A binder for this site on an Ig-like domain-containing protein from Cypriniformes had to match a chemically mixed surface: hydrophobic side chains on strands, exposed loop backbone, and a helical stretch where aromatic and charged residues sat side by side. The problem was to cover the nonpolar parts without stranding polar groups away from water.

Target sequence: YVGISGVDVTQVFCSSGENVLLPCNNALSGCTSTTWNYIYNRPSETVELIVGGIKKIYTETHERLSLDSDCSLNIKKVTKEDRGFYTCRQYVNGQLQGTDAQVFLHVLHVSSSSSQSEIRSGSSVTLSCQLYYDLVSCVSLVRYEGLELIWVNQAGVNLQTDSRFQISFSSEQCLSSLTTTLLNEDHNREWRCQVKHRNQLKTSATYTVKYQTPTETKTPSPVTISKSPAAPTQPGT

Starting minibinder, 69 residues in three helices: MEEEMEKLMERLEELIDKFDEKSDGFSDETKRKVMALIIGAAAVAYMGASEKQVEKAKEILKKMEEILQ

Modelled complex:
Amino acid sequence: YVGISGVDVTQVFCSSGENVLLPCNNALSGCTSTTWNYIYNRPSETVELIVGGIKKIYTETHERLSLDSDCSLNIKKVTKEDRGFYTCRQYVNGQLQGTDAQVFLHVLHVSSSSSQSEIRSGSSVTLSCQLYYDLVSCVSLVRYEGLELIWVNQAGVNLQTDSRFQISFSSEQCLSSLTTTLLNEDHNREWRCQVKHRNQLKTSATYTVKYQTPTETKTPSPVTISKSPAAPTQPGT
Amino acid sequence: MEEEMEKLMERLEELIDKFDEKSDGFSDETKRKVMALIIGAAAVAYMGASEKQVEKAKEILKKMEEILQ
């Protein structure tokens, strides 16, 4: 979005584990002119991801990166560490052409602060849904972009009004917490955290409730099933 | 030029604070303009501190000041 600033900046929202496409809005014909850079939190730490249309083999993320035919950057299996500032820049005959296209990538990540042993019927669970962002504050995203983090069930119904759930939001952390007491019927149930921007769904991250299976008791009592030839024959792989 | 960009980014922070004070009174269109200017200025600073980037940052900050008037 260029707009009033005269700078081509696009905000992109995705959830961890998804594939994402970062647009190269200033692309020319073919991608041999295209360089993609990533900047860690600070201008002084620029990483070249693509140079002259060729993926850099020494980047830690090189297996997850590729160019589309329109020179957009594909990132597979996004992680929260991928959030931040990307620039698409064109060079022709060694000369910088035009102005850069910039993309701010925001990454939504859902996790449980409860241990796996606490994920069972009758226990309380707390889920965290956090937007990982850089540069532009979460407060600004809320104030000017109408950013909302909401929790919904599988049917898309907002959990804010459901008395089972206590939900809170911190704009300082860009984090929404959901707390509830688990029920038997919650096993395999999905709860989703969604990023909405100006009432439009941008991305959704899913948490699936998994109780430890009835095989908890199969997690070895080595005695229960085995007439094994001696428990110590299991020291290796 | 790095020193000049740093001063411009300090001014940006001051302007953001002033926008935040008035934000409840902004229309949706004004909020979009404000956010576009904030993002644009920040992006320019991330690209470096060349004369071209400093000039662009100054243009953006001037537009932000005009919205406040």

All structures and binding effects described here were computed, and none was measured. Each step applied one or more swaps to the baseline, the best design up to that point.

## Step 1

Carrying S23A+Y46R+Q53N, the design was predicted to bind more strongly than the starting sequence. On helix 2, binder Arg46 retained the tyrosine's packing against target Ile39, Asn41 and Phe85, hydrogen-bonded to the Tyr40 backbone, and added a salt bridge to Asp134. Arginine's long stem and charged tip plausibly suited this mixed patch, although the swap was not tested alone. Binder Ala23 still met target Tyr144, and position 53 stayed off the interface. All three swaps entered the baseline.

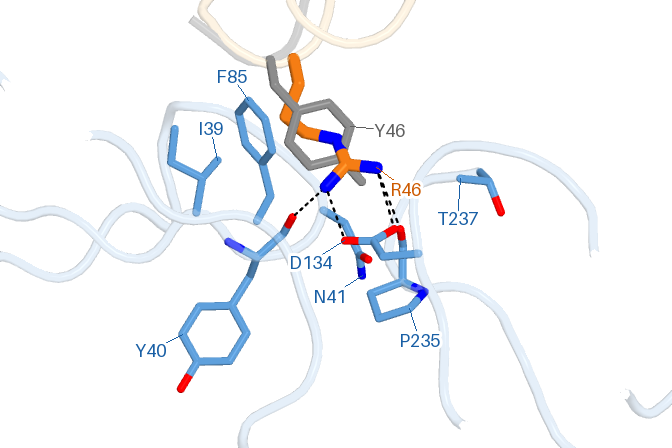
Y46R, with the old side chain in gray, the new one in orange, and target residues including Ile39, Tyr40, Asn41, Phe85 and Asp134 in blue. Dashes in these pictures mark polar contacts in a single prediction; some don't hold up in repeat predictions, and the text doesn't count them.

## Step 2

Against the target, the F19D+G48D+I60E variant was predicted to perform far worse than the baseline. Binder Phe19 had rested on target Tyr144 and binder Ile60 on target Ser5, whereas none of the new carboxylates found a steady partner, and the binder shifted. Exchanging nonpolar packing for unpaired charge may explain the loss.

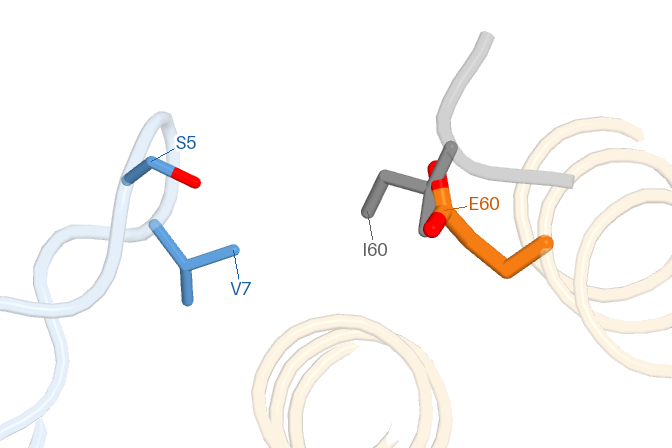
I60E beside target Ser5 and Val7.

## Step 3

D20E+V44A+I60N was expected to disfavor complex formation. On helix 1, binder Asp20 had formed a salt bridge with target Arg143 and a hydrogen bond with Tyr144. Glutamate, equally charged but one methylene longer, only grazed that tyrosine. The swaps at binder positions 44 and 60 also removed packing on target Val7 and Ser5, so no single cause could be assigned.

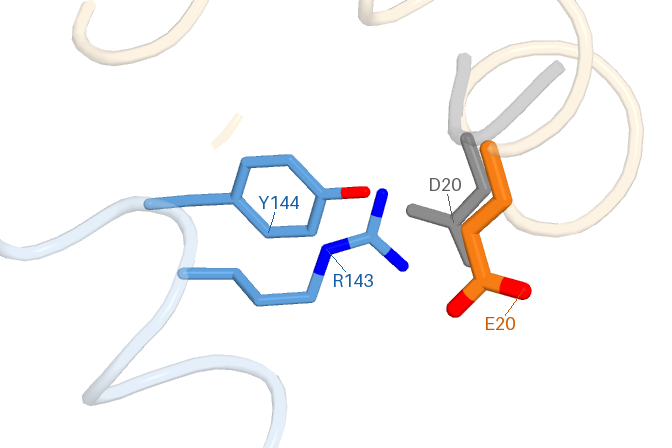
D20E with target Arg143 and Tyr144.

## Step 4

Introducing A23E into the binder lowered its predicted affinity. Binder Ala23, on helix 1, had lain against target Tyr144. Glutamate instead paired with target Arg143, while backbone hydrogen bonds involving binder Asp20 and Arg46 disappeared. The new salt bridge apparently did not repay the interactions lost.

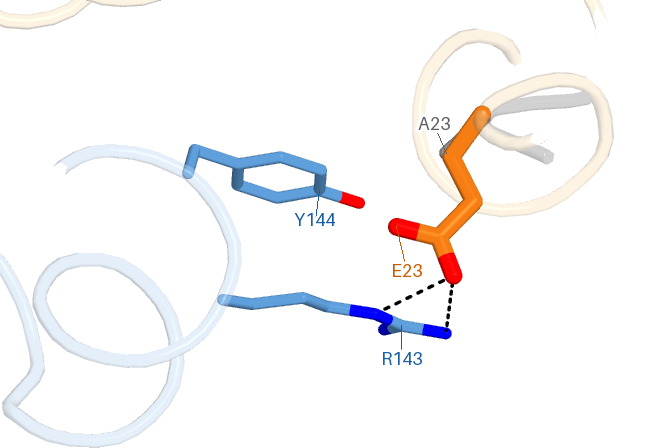
A23E with target Arg143 and Tyr144.

## Step 5

With D20W+A42W+K63H, the design was modelled as a much weaker binder than the baseline. Binder Trp20 still touched target Arg143 and Tyr144 but could not form the salt bridge. Binder Trp42 reached target Val136 as well as Leu135, and binder His63 replaced a hydrogen bond to the target Ile4 backbone with packing. Added bulk seemed a poor substitute for polar pairing.

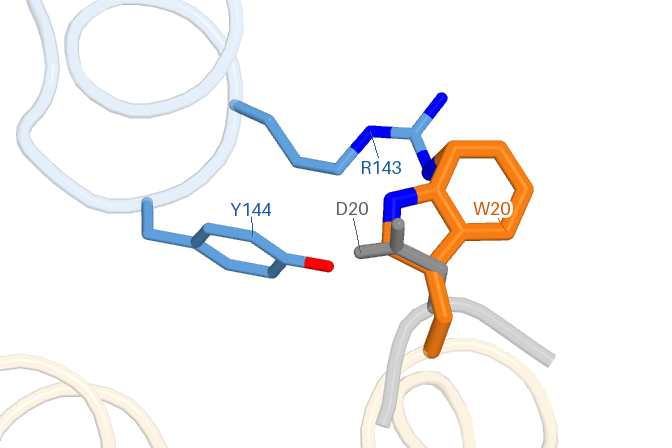
D20W with target Arg143 and Tyr144.

## Step 6

The M9K+F19L+K33Q variant performed far worse than the baseline in the predictions. Binder Leu19 made a backbone hydrogen bond to target Tyr144 in place of the phenylalanine's packing, binder Gln33 lost target Ile4, and position 9 remained away from the target. The binder moved, breaking the salt bridge from its Asp20 to target Arg143. This step did not separate the swaps' effects.

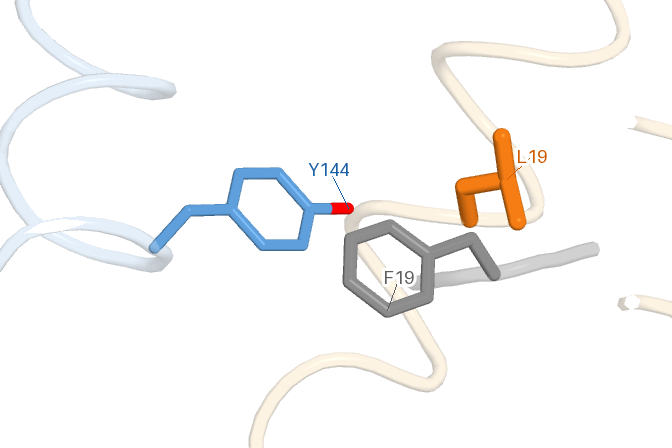
F19L beside target Tyr144.

## Step 7

D24P+R32A+I60T was predicted to hinder complex formation. Binder Ala32 gained contact with target Tyr1, but binder Thr60 only brushed target Ser5, where isoleucine had packed. Binder Pro24, lacking an amide hydrogen, may have disturbed helix 1, where Asp20 lost its backbone hydrogen bond to target Arg143.

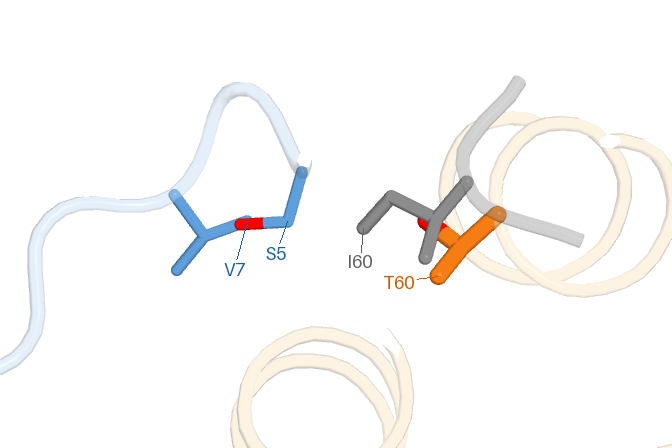
I60T beside target Ser5 and Val7.

## Step 8

Introducing R32V+A36P+R46E sharply lowered the computed affinity. No reliable bound arrangement emerged, so the new contacts could not be assessed. Binder Glu46 would have put a negative charge where arginine had paired with target Asp134, and binder Pro36 could have kinked helix 2, but both explanations remained inferences.

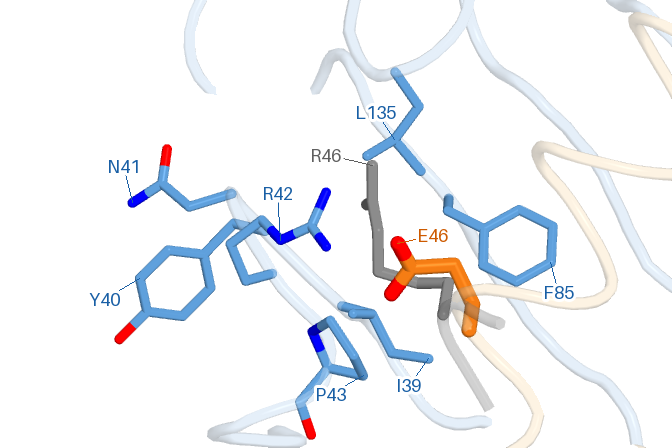
R46E with target residues including Ile39, Tyr40, Asn41 and Phe85.

## Step 9

Carrying F19L alone, the design was predicted to be a stronger binder than the baseline. Binder Leu19 made less contact with target Tyr144 than phenylalanine had, but neighboring binder Asp20 and Ala23 now packed against target Arg143. The smaller side chain may have let helix 1 settle more favorably. The loss in step 6 therefore probably arose from the other swaps or the combination. F19L joined the baseline.

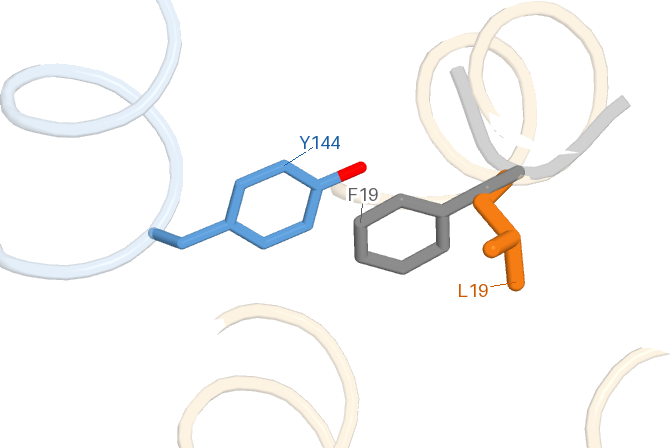
F19L beside target Tyr144.

## Step 10

Against the target, D17E+R32Q+K63E was predicted to perform on par with the new baseline, and it was not adopted. Binder Gln32 removed a positive charge near target Arg198, binder Glu63 only skimmed target Ile4, much as lysine had, and position 17 made no steady contact. These positions appeared peripheral, although opposing effects could have cancelled.

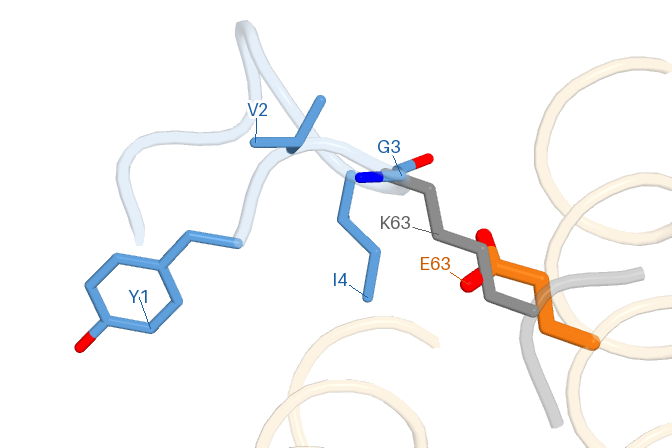
K63E with target Tyr1, Val2, Gly3 and Ile4.

## Step 11

D20A+V34L+K56R was expected to disfavor complex formation strongly. Binder Ala20 still touched target Arg143 but lost the salt bridge and the hydrogen bonding to Tyr144. Binder Leu34 stayed on that tyrosine, while binder Arg56 gave up lysine's hold on target Gly6 and Val7. The result again suggested a role for the binder's Asp20 carboxylate without isolating it.

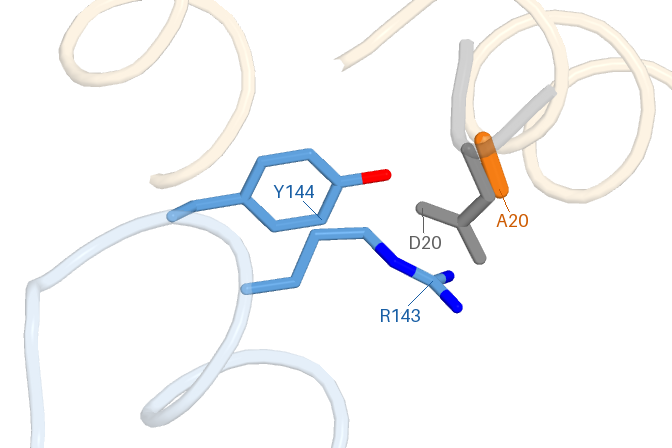
D20A with target Arg143 and Tyr144.

## Step 12

Introducing A36Q+K52L+K56A kept the predicted affinity about level, and the baseline stood. Binder Gln36 reached target Asp8 and Val9, hydrogen-bonding to the latter's backbone, whereas binder Ala56 lost target Gly6 and Val7. Position 52 remained marginal, and the binder shifted. Gains on helix 2 may have offset losses on helix 3.

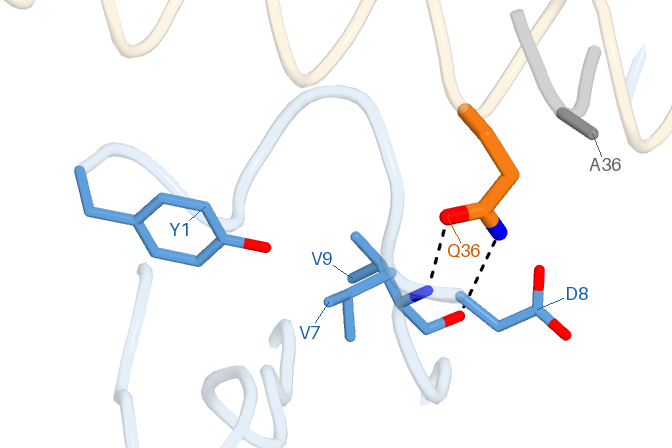
A36Q with target Tyr1, Val7, Asp8 and Val9.

## Step 13

With F26L+L37E+I39M, the design was computed to bind much more weakly than the baseline. Binder Glu37 gained hydrogen bonds to target Ile4 and Ser5, but binder Met39 lost target Val9. In the shifted complex, binder residues 26 and 38 both came away from target Tyr144. The new polar bonds apparently could not compensate for the lost hydrophobic packing.

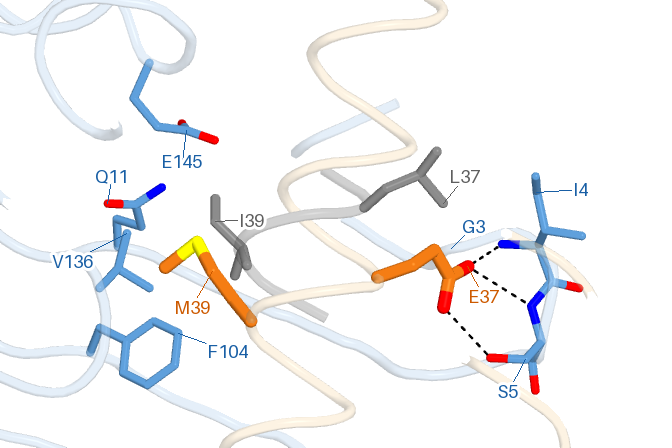
I39M and L37E with target residues including Ile4, Ser5, Gln11, Phe104 and Val136.

## Step 14

The A45F variant matched the baseline in predicted performance and was not retained. Binder Ala45, on helix 2, had lightly touched target Leu135, and the larger ring found no steady partner. Hydrophobic area that did not meet the target presumably added little.

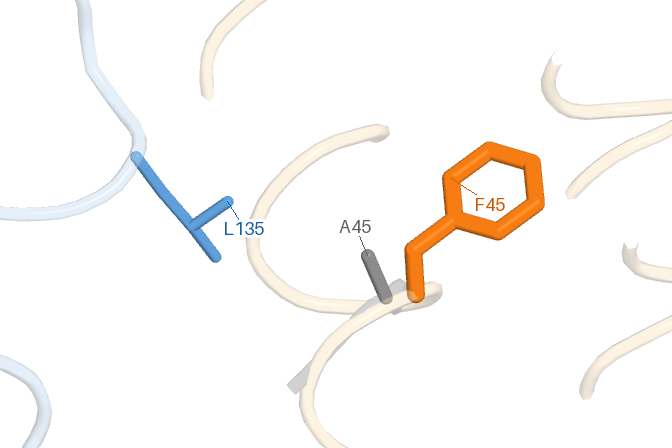
A45F beside target Leu135.

## Step 15

E59N was predicted to leave complex formation essentially unaffected, so the baseline was unchanged. Binder Glu59, on helix 3, had leaned on target Ile4, and the shorter asparagine did not. That contact was either minor or balanced by new packing from binder Lys33 and Leu37 on the same target loop.

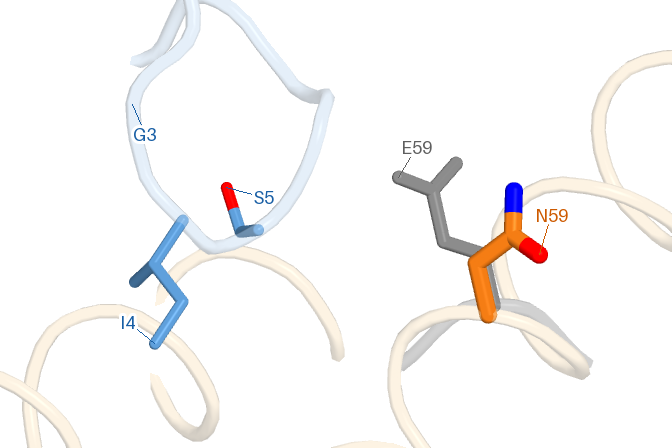
E59N with target Gly3, Ile4 and Ser5.

## Step 16

Introducing E59L+I60Y+K63T into helix 3 lowered the modelled affinity. Binder Tyr60 kept target Ile4, reached Val7 and hydrogen-bonded to the Ser5 backbone, while the other new side chains made no steady contact. On helix 2, binder Ile39 lost target Gln11 and Val136, and binder Ala42 lost target Phe104. A closer grip on the loop may have come at the expense of central packing.

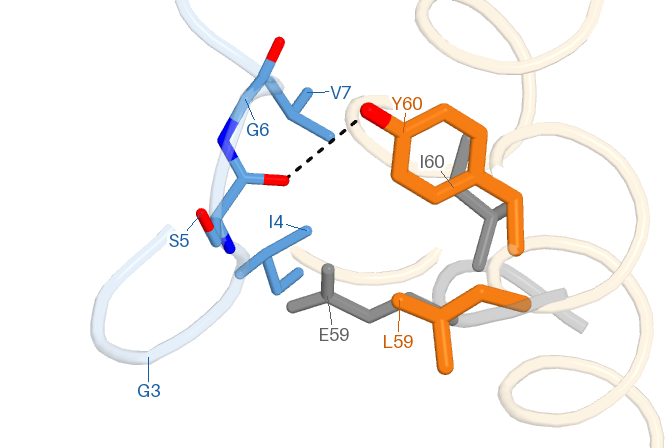
I60Y and E59L with the target loop from Gly3 to Val7.

## Step 17

Carrying F26M+V34L+M35Y, the design was predicted to be a far weaker binder than the baseline. Binder residues 26 and 34 lost target Tyr144, as did the binder's unchanged Ile38. Binder Tyr35 gained target Val136 but gave up methionine's contacts with Ser140 and Leu141. Together, the swaps probably disrupted the hydrophobic cradle around the target tyrosine.

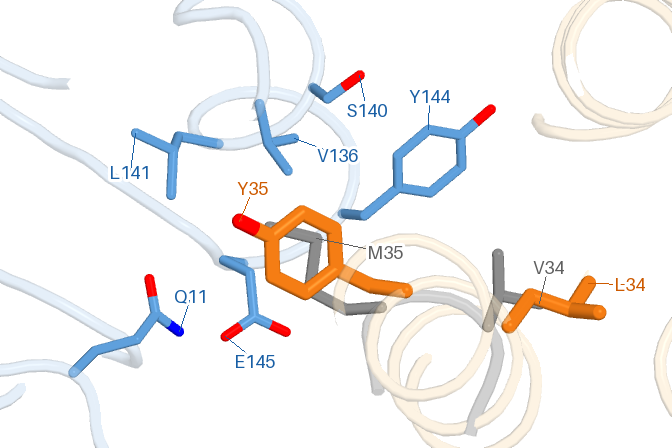
M35Y and V34L with target residues including Val136, Ser140, Leu141, Tyr144 and Glu145.

## Step 18

Against the target, the I38L variant was predicted to perform far worse than the baseline. Binder Leu38, on helix 2, still packed against target Tyr144, and binder Arg46 merely moved a backbone hydrogen bond from target Asn41 to target Ile39. The contacts did not explain so large a loss, though isoleucine's branching may have mattered to the fit.

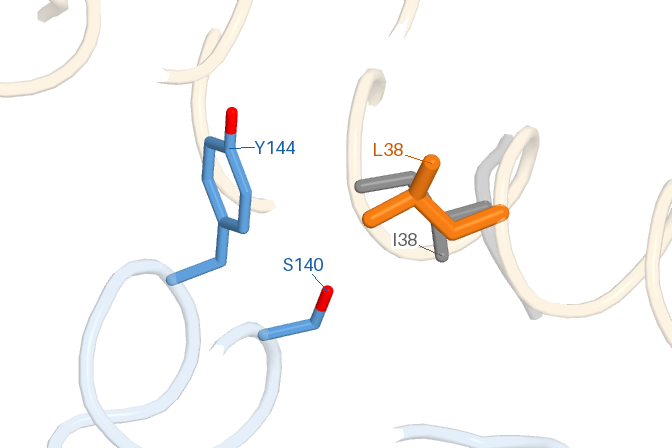
I38L with target Ser140 and Tyr144.

## The resulting design

The best design was the step 9 baseline, F19L+S23A+Y46R+Q53N, which was predicted to bind far better than the starting minibinder.

Final sequence: MEEEMEKLMERLEELIDKLDEKADGFSDETKRKVMALIIGAAAVARMGASEKNVEKAKEILKKMEEILQ

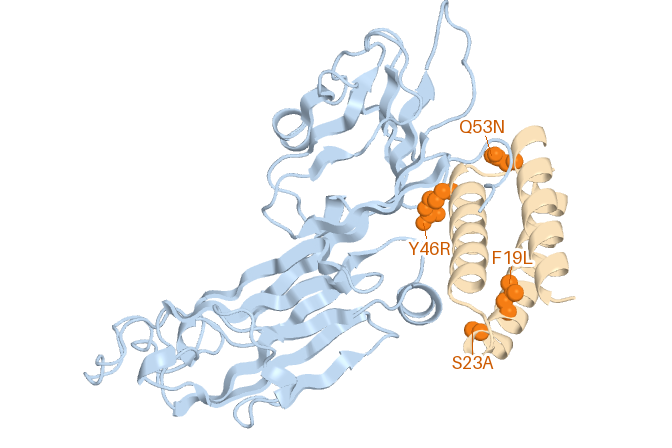
The whole final complex, with the target in pale blue, the binder in pale orange, and side chains that differ from the start as orange spheres.

The predictions favored a hydrophobic cradle for target Tyr144, built from binder Phe26, Val34, Met35 and Ile38, with even leucine a poor replacement at position 38. On helix 1, they favored a short carboxylate at position 20 to engage target Arg143 and Tyr144, alanine over glutamate at 23, and leucine over phenylalanine at 19. Along helix 2, nonpolar binder Ile39, Ala42, Ala43 and Met47 covered the patch formed by target Val9, Phe85, Phe104 and Leu135, while a long cationic side chain at binder position 46 combined packing with a salt bridge to target Asp134. Support for binder Asp20 and Arg46 came only from combined swaps, as did that for Ile60, whose every replacement accompanied a predicted loss.

The predictions argued against prolines in the contacting helices, unpaired charges in place of packing residues, and new polar bonds gained at the cost of central contacts. Binder positions 45 and 59 tolerated the single swaps tried. Overall, the favored designs preserved the close fit around target Tyr144 and matched the charges nearby.